The binder, a nanobody, covered a largely helical surface of a DUF4248 domain-containing protein. Along the middle of this surface ran a helix near the target's C-terminus, which displayed aliphatic side chains among charged ones. An N-terminal loop bordered it on one side and an aromatic patch on the other.

Target sequence: MQENEVKKSAITINDYYAKLSKKEKSQILGYLITHYGFRYNTIQQKLTGKSDFNPRDLLVVKTVIKEDLWRSN

Starting nanobody: QLQLVESGGGLVQAGGSLRLSCTASGSVDVQGWFRQGPGKEREFVASISVSTGRTYYVDSVKGRFTISRDNAKNTLYLQMNSLKSEDTAVYYCAADQDLRGRIEVHWGKGTRVTVSS

Predicted complex (target, then binder):
């Protein structure tokens, strides 16, 4: 049973990211940068709640989290 | 419960065009298209904000694909021109009803697009 299956529909993106380990944070950031072209500082600020997501970024990041896409590669 | 129904997929020759449709059963804040090619993970294609009409595209489809919405029909469209073999995928309509950031994304069942060389 995988402990990394947090109930994603019950929390915000910021809460989800805050609960990740340092290694996991690096992994999801790397995934988003590599696959979606986010700039490191920009996406880190959005994931930590220091700046807002636009609607496209919300849809993309929610999808990556809900489908666990970042954990497979 | 929000329902998303896609249509318009099919087989088309490279260089050809298709128009995908997605009708939503209720109010949405953002609609968009994702696609999943053979042996690949689901990837973003395009989105539109319902309130502002602002659109976003992945770089590989810019200039070839146009996303639009008919608000009276509550229907999202994707006009796909100059199709390439790498556009072959199942195309999924996606919608977000919560811009506050709760992790909720609604999906349609997908519509298959095959681009033959």
């Amino acid at each position: 049973m995988q402990e990394n299956e947090v109930k994603k529909s019950a929390i915000t993106i910021n809460d989800y990211y805050a609960k990740l380990s340092k290694k996991e944070k690096s992994q999801i950031l790397g995934y988003l940068i590599t696959h979606y072209g986010f700039r490191y500082n920009t996406i880190q600020q959005k994931l930590t709640g220091k700046s807002d997501f636009n609607p496209r970024d919300l849809l993309v990041v929610k999808t990556v989290i809900k489908e666990d896409l970042w954990r497979s590669n | 419960q929000l329902q998303l129904v896609e249509s318009g997929g099919g087989l088309v020759q490279a260089g050809g065009s298709l128009r995908l449709s997605c009708t939503a059963s209720g109010s949405v804040d953002v609609q968009g298209w994702f696609r999943q090619g053979p042996g690949k993970e689901r990837e973003f294609v395009a989105s539109i904000s319902v309130s502002t009409g602002r659109t976003y595209y992945v770089d590989s489809v810019k200039g070839r694909f146009t996303i639009s919405r008919d608000n009276a029909k509550n229907t999202l469209y994707l006009q796909m021109n100059s199709l390439k073999s790498e556009d072959t995928a199942v195309y999924y309509c996606a919608a977000d009803q919560d811009l506050r950031g709760r992790i909720e994304v609604h999906w349609g069942k997908g519509t298959r697009v095959t681009v033959s060389s």

In the starting complex, the binder's framework residues Phe34 and Phe44 lay against the central helix, the first on target Leu59 and Thr63, the second on Arg56, Val60 and nearby Tyr36. From the third complementarity-determining region (CDR3), Asp96 formed a salt bridge with target Lys62, and Ile103 reached the N-terminal loop. Numbering is sequential along each chain and follows no antibody scheme.

All structures and effects on binding were a prediction model's estimates, presumably reasonable but never measured. Each variant was compared with its parent sequence, the best design up to that point.

The S47H variant was predicted to bind less strongly. Binder Ser47, at the start of CDR2, had only grazed target Arg56 and Leu59, and with histidine there the complex could not be modelled reliably. The imidazole ring may have needed more room than the helix allowed.

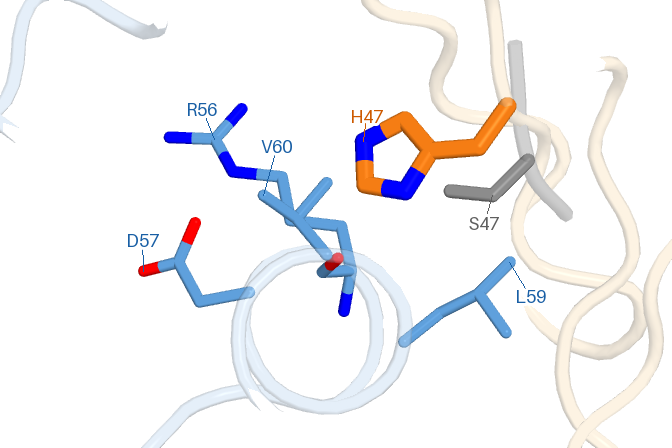
S47H beside target Arg56, Asp57, Leu59 and Val60, with the old side chain gray, the new one orange and the target's residues blue. These views use one predicted model apiece and draw its polar contacts as dashes; some don't hold up in repeat predictions, and the text doesn't count them.

Taken alone, I103Q loosened the modelled binding. Binder Ile103 had nestled among target Lys8, Ile11, Thr12, Ile13, Tyr16, Lys62, Ile65 and Lys66, its backbone hydrogen-bonded to that of Ile11. The glutamine variant had no dependable placement, plausibly because a polar amide is costly to bury among hydrocarbon groups.

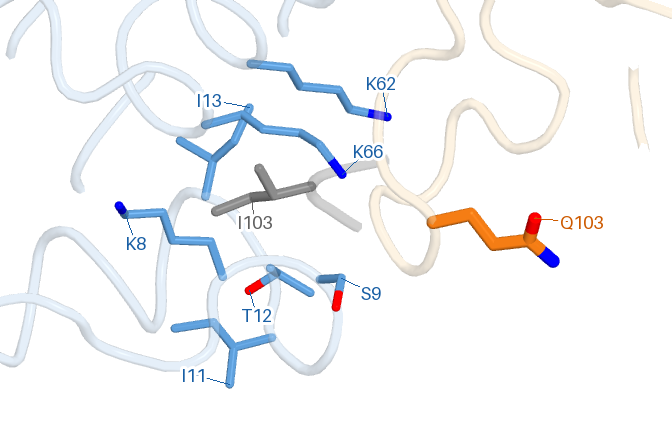
I103Q laid onto the earlier design's pose, among target residues including Ile11, Thr12, Ile13 and Lys62.

The computed verdict on G101S was that it was inconsequential. In CDR3, Gly101 had made a main-chain hydrogen bond with target Ile13, whereas serine merely brushed Thr12 and Lys62. That bond apparently contributed little, and the parent sequence was retained.

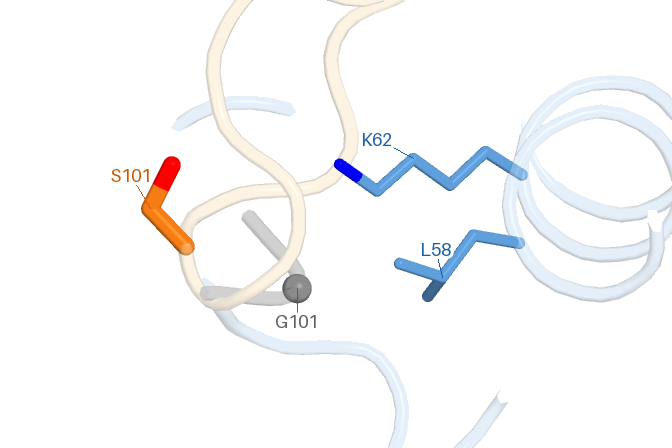
G101S near target Leu58 and Lys62.

For V105G, binding was expected to be on par with the parent's. Binder Val105 had rested on target Leu59 and Lys62, and glycine kept only a faint contact with Lys66. New contacts elsewhere may have compensated: binder Val30 met Leu59, the Arg42 backbone hydrogen-bonded to Tyr36, and Trp107 hydrogen-bonded to Thr63. The mutation was not kept.

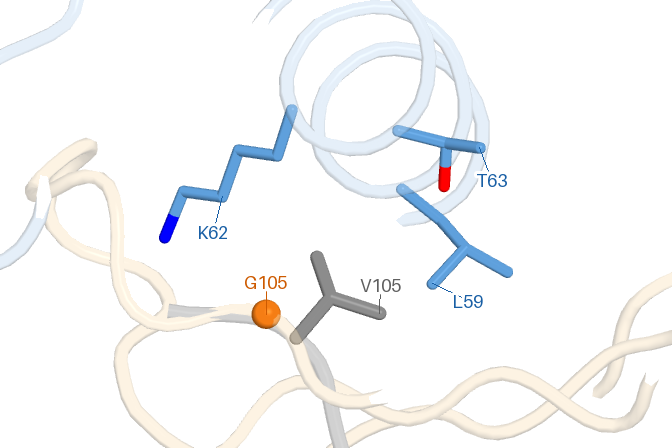
V105G beside target Leu59, Lys62 and Thr63.

The prediction for R100Q came down to unaffected binding. Both side chains at this CDR3 position scarcely reached target Thr12, so the positive charge seemed to have no important partner. Arginine stayed.

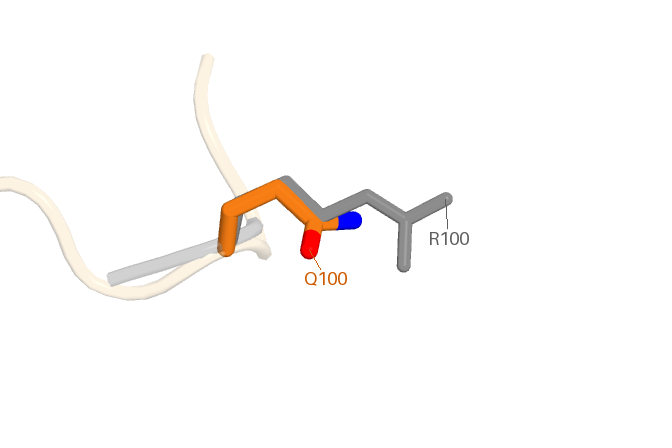
R100Q, with no target residue close enough to be drawn.

The variant combining G32Y and I103F was predicted to lose affinity. Binder Gly32 had been in marginal contact with target Leu59, while Ile103 filled the space between loop and helix. With both enlarged to aromatic residues, no convincing binding mode emerged. Crowding was a possible cause, but this variant could not assign it to either mutation.

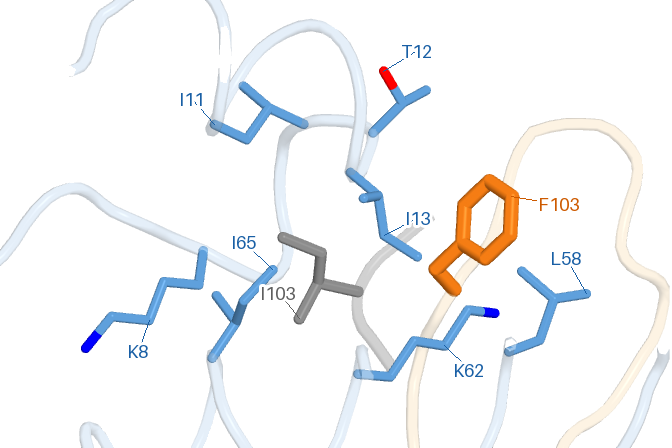
I103F laid onto the earlier design's pose, near target Ile11, Ile13, Leu58, Lys62 and Ile65.

The Y56R variant was predicted to bind far more strongly. Binder Tyr56, on the strand leaving CDR2, had simply leaned on the target's Arg56. Arginine preserved that contact, packed against Phe38, hydrogen-bonded to the Tyr36 backbone and formed a salt bridge with Asp57. A long, flexible chain ending in a cationic hydrogen-bond donor appeared well matched to this site, where an aromatic ring, exposed backbone and a carboxylate lay together.

Elsewhere, binder Val30 and Asp96 gained contact with target Leu59, and binder Ser47 hydrogen-bonded to the backbone of target Arg56. Binder Glu41 lost its bond to target Tyr31, and Phe44 its contact with target Arg56. This variant became the parent sequence.

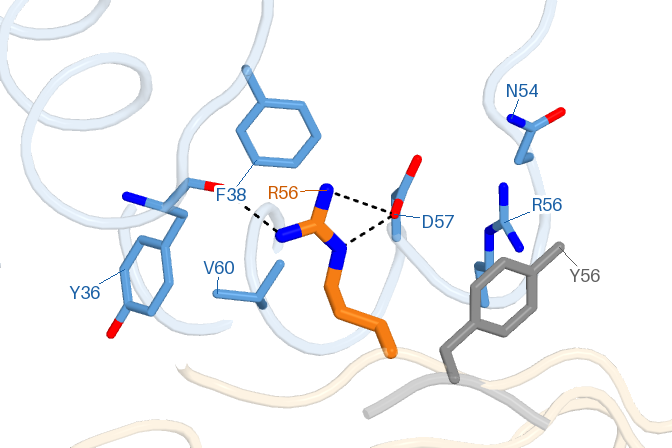
Y56R among target Tyr36, Phe38, Arg56 and Asp57.

On its own, A95R greatly weakened the modelled binding. Binder Ala95, at the base of CDR3, had been just within reach of target Leu59, and the arginine variant could not be positioned with confidence. A long, charged side chain was presumably hard to accommodate so near the nonpolar face of the helix.

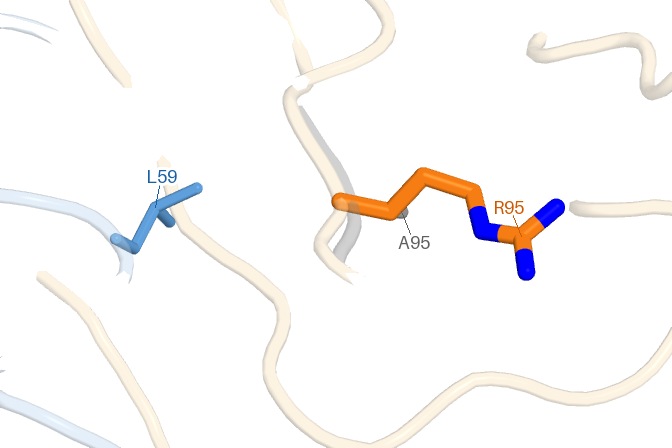
A95R beside target Leu59.

Together, Q31S and R56Y were judged severely detrimental to predicted binding. Binder Gln31 had only skimmed target Leu59, whereas binder Arg56 had engaged Tyr36, Phe38, Arg56 and Asp57. No trustworthy complex was obtained. Undoing Y56R was likely enough to explain a large loss, although the share of Q31S remained unknown.

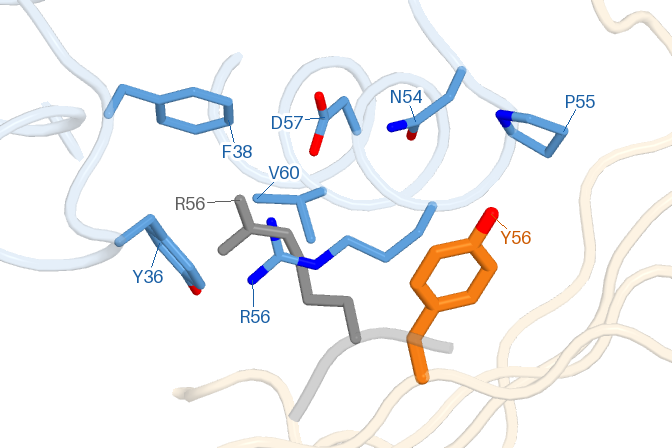
R56Y among target Tyr36, Phe38, Arg56 and Asp57.

For D98E, binding was expected to be weaker than the parent's. Aspartate and glutamate at this CDR3 position both made a backbone hydrogen bond to target Lys62. The charge was also unchanged, and the contacts did not explain the cost of the extra methylene group.

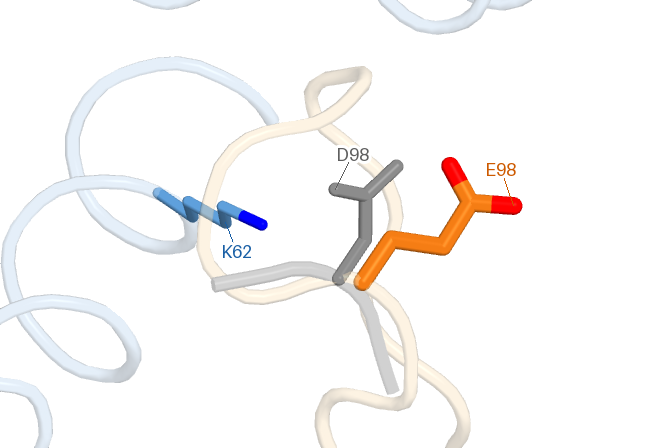
D98E beside target Lys62.

The upshot of I103F, now as a single mutation, was much poorer predicted binding. In this parent, binder Ile103 packed against target Ile11, Thr12, Ile13, Tyr16 and Ile65. Phenylalanine kept those neighbours and added Lys62, but lost the main-chain hydrogen bond with Ile11. The rigid ring may have pushed the two backbones apart. Read alongside I103Q, this suggested that the site selected for shape as well as hydrophobicity.

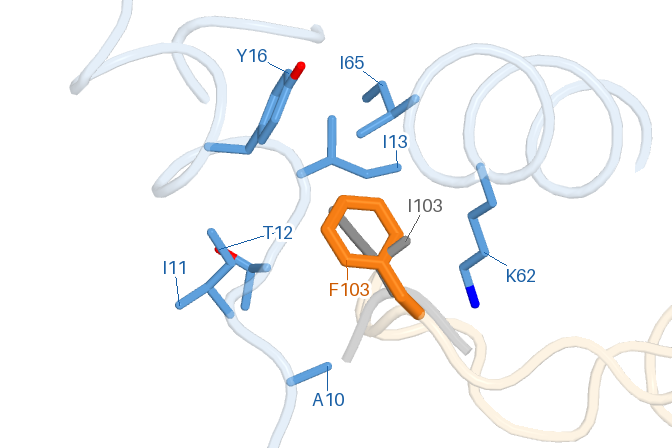
I103F among target Ile11, Thr12, Ile13, Tyr16, Lys62 and Ile65.

The G101L variant was predicted to lose affinity. Binder Gly101 by now touched target Ile11, Thr12 and Ile13 only lightly. Leucine restored the main-chain bond with Ile13 and reached Phe53 and Leu58, so the contacts alone did not account for the loss. Since serine had been tolerated in the earlier parent, the bulk of leucine may have strained the loop.

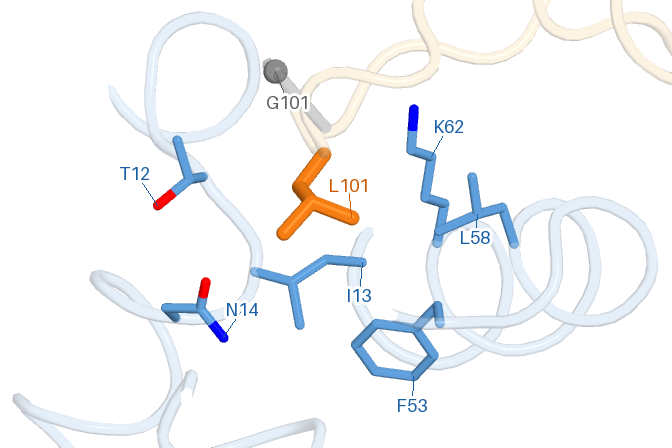
G101L near target Ile13, Phe53 and Leu58.

The L99Y variant was expected to bind less strongly. Like the leucine it replaced in CDR3, tyrosine lay on target Pro55 and Leu58 at the start of the helix, but binder Asp96 lost contact with Leu59. The larger ring found no new partner and may have shifted the loop.

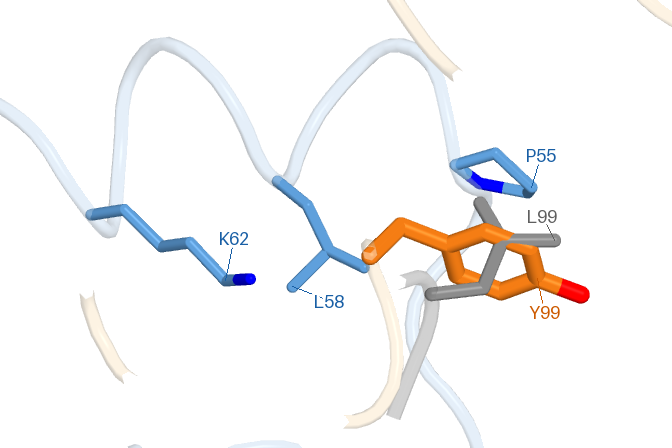
L99Y beside target Pro55, Leu58 and Lys62.

Taken alone, V30I made the predicted binding far weaker. In CDR1, Val30 had covered target Pro55 and Leu59, and isoleucine extended to Leu58 as well. CDR3, however, lost the contacts of Asp96 with target Leu59, Leu99 with Pro55, and Ile103 with Ile11. One added carbon appeared to act as a wedge, gaining local contact at the expense of the neighbouring loop.

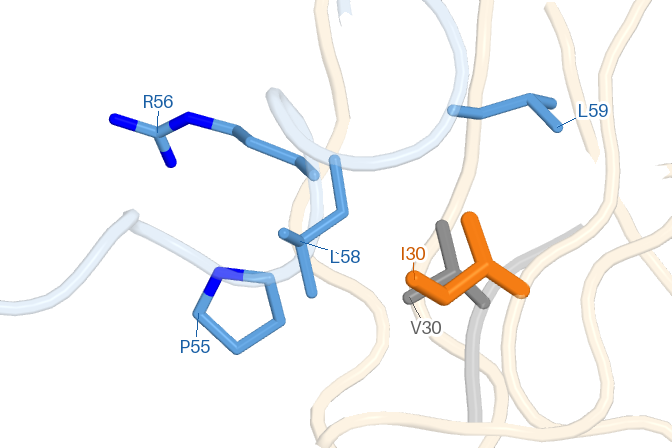
V30I beside target Pro55, Arg56, Leu58 and Leu59.

The computed verdict on S47W was strongly detrimental. Binder Ser47 now hydrogen-bonded to the backbone of target Arg56, and tryptophan left the binder without a well-defined position. Both ring-bearing replacements had thus fared worse than serine, consistent with a confined space suited to a small residue.

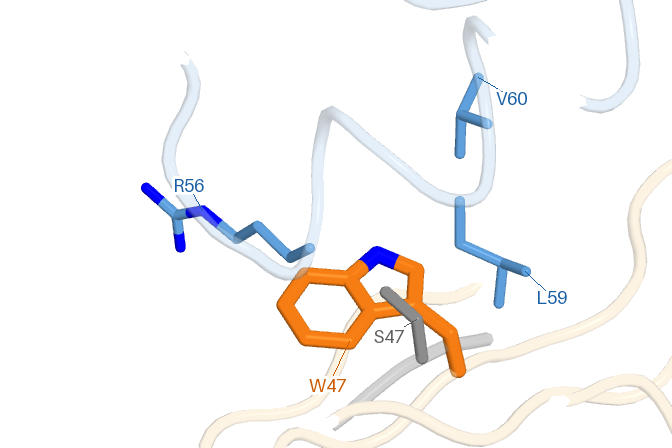
S47W beside target Arg56, Leu59 and Val60.

For R54E, binding was expected to be stronger than the parent's. Binder Arg54, in CDR2, had hovered at the edge of contact with target Arg56, bringing like charges close. Glutamate instead formed a hydrogen bond with target Asn54, just ahead of the helix. Both the new bond and relief of repulsion could have helped, and R54E joined Y56R in the parent sequence.

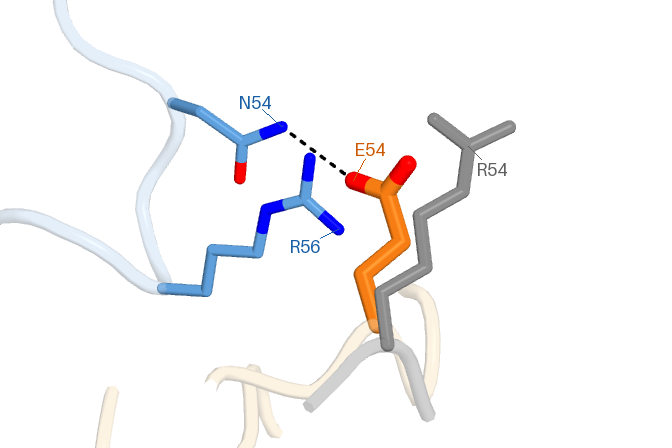
R54E near target Asn54 and Arg56.

The net result of S49W was no appreciable change in predicted binding. Binder Ser49, also in CDR2, had lightly touched target Pro55 and Arg56, and tryptophan settled against Pro55. There seemed to be room for a large ring here but little reward for it, and it was not carried forward.

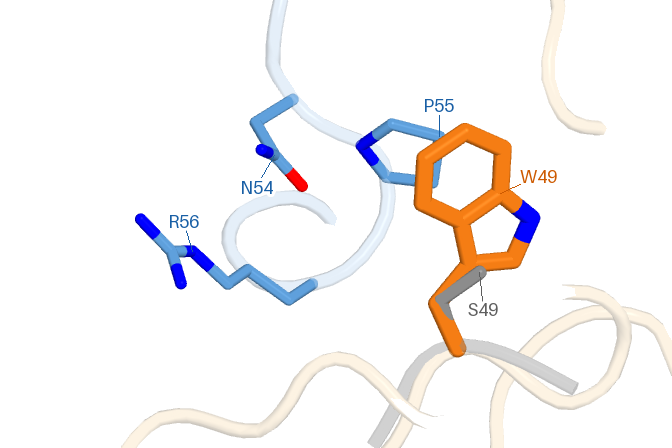
S49W near target Asn54, Pro55 and Arg56.

The variant combining S49A and R102V was predicted to gain affinity. Binder Ala49 packed against target Pro55, which serine had only approached. In CDR3, Val102 kept the backbone hydrogen bond that arginine had made to target Lys62 and added contact with Ala10. Small nonpolar groups may have suited both spots, and removing a positive charge near Lys62 may have helped, but neither mutation was tested alone. Both were kept.

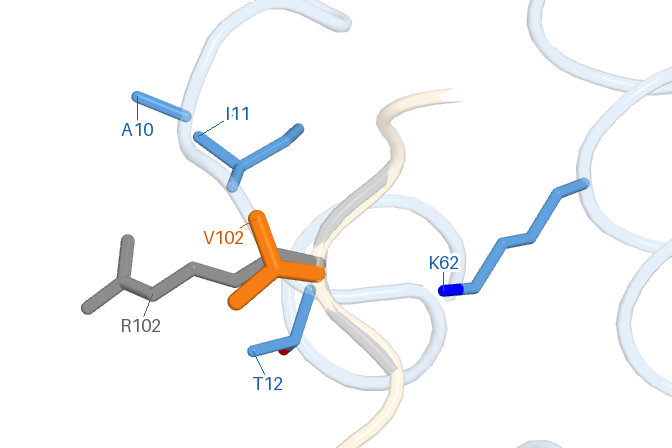
R102V near target Ala10, Ile11, Thr12 and Lys62.

The best design overall therefore carried S49A, R54E, Y56R and R102V. Its interface was modelled with confidence, and it was predicted to bind far better than the starting nanobody.

Final sequence: QLQLVESGGGLVQAGGSLRLSCTASGSVDVQGWFRQGPGKEREFVASIAVSTGETRYVDSVKGRFTISRDNAKNTLYLQMNSLKSEDTAVYYCAADQDLRGVIEVHWGKGTRVTVSS

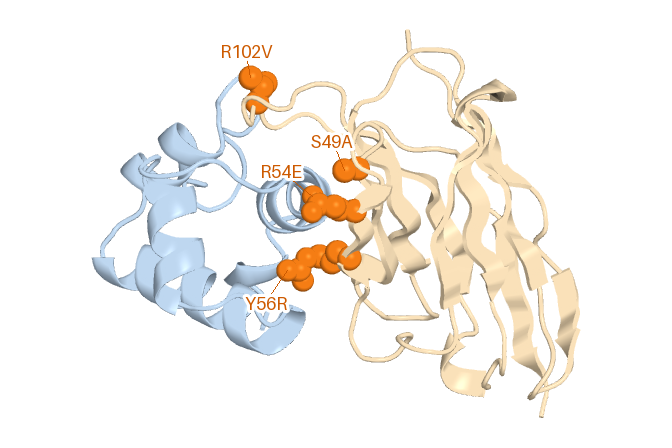
The whole final complex, with the target pale blue, the binder pale orange and the side chains that differ from the start as orange spheres.

Against this target, the predictions favored a closely fitted nonpolar centre with complementary polar groups around it. Binder Val30, Phe34, Phe44, Leu99 and Trp107 covered the helical face formed by target Pro55, Leu59, Val60 and Thr63, while binder Asp96 paired with Lys62. At binder position 103, the preferred side chain was the branched, aliphatic isoleucine, which fitted between loop and helix while its backbone paired with target Ile11. The clearest gain came from arginine at binder position 56, facing target Tyr36, Phe38 and Asp57. Glutamate at 54, facing target Asn54, added to it, as did alanine at 49 and valine at 102 taken as a pair.

The predictions disfavored added bulk at binder positions 30, 47, 95 and 99, a longer acid at 98, leucine at 101, and a polar or aromatic replacement at 103. They tolerated tryptophan at 49, glutamine at 100, serine at 101 and glycine at 105. Extra contact alone was a poor guide: the favored designs matched charges and hydrogen bonds at the rim while leaving the fit over the helix intact.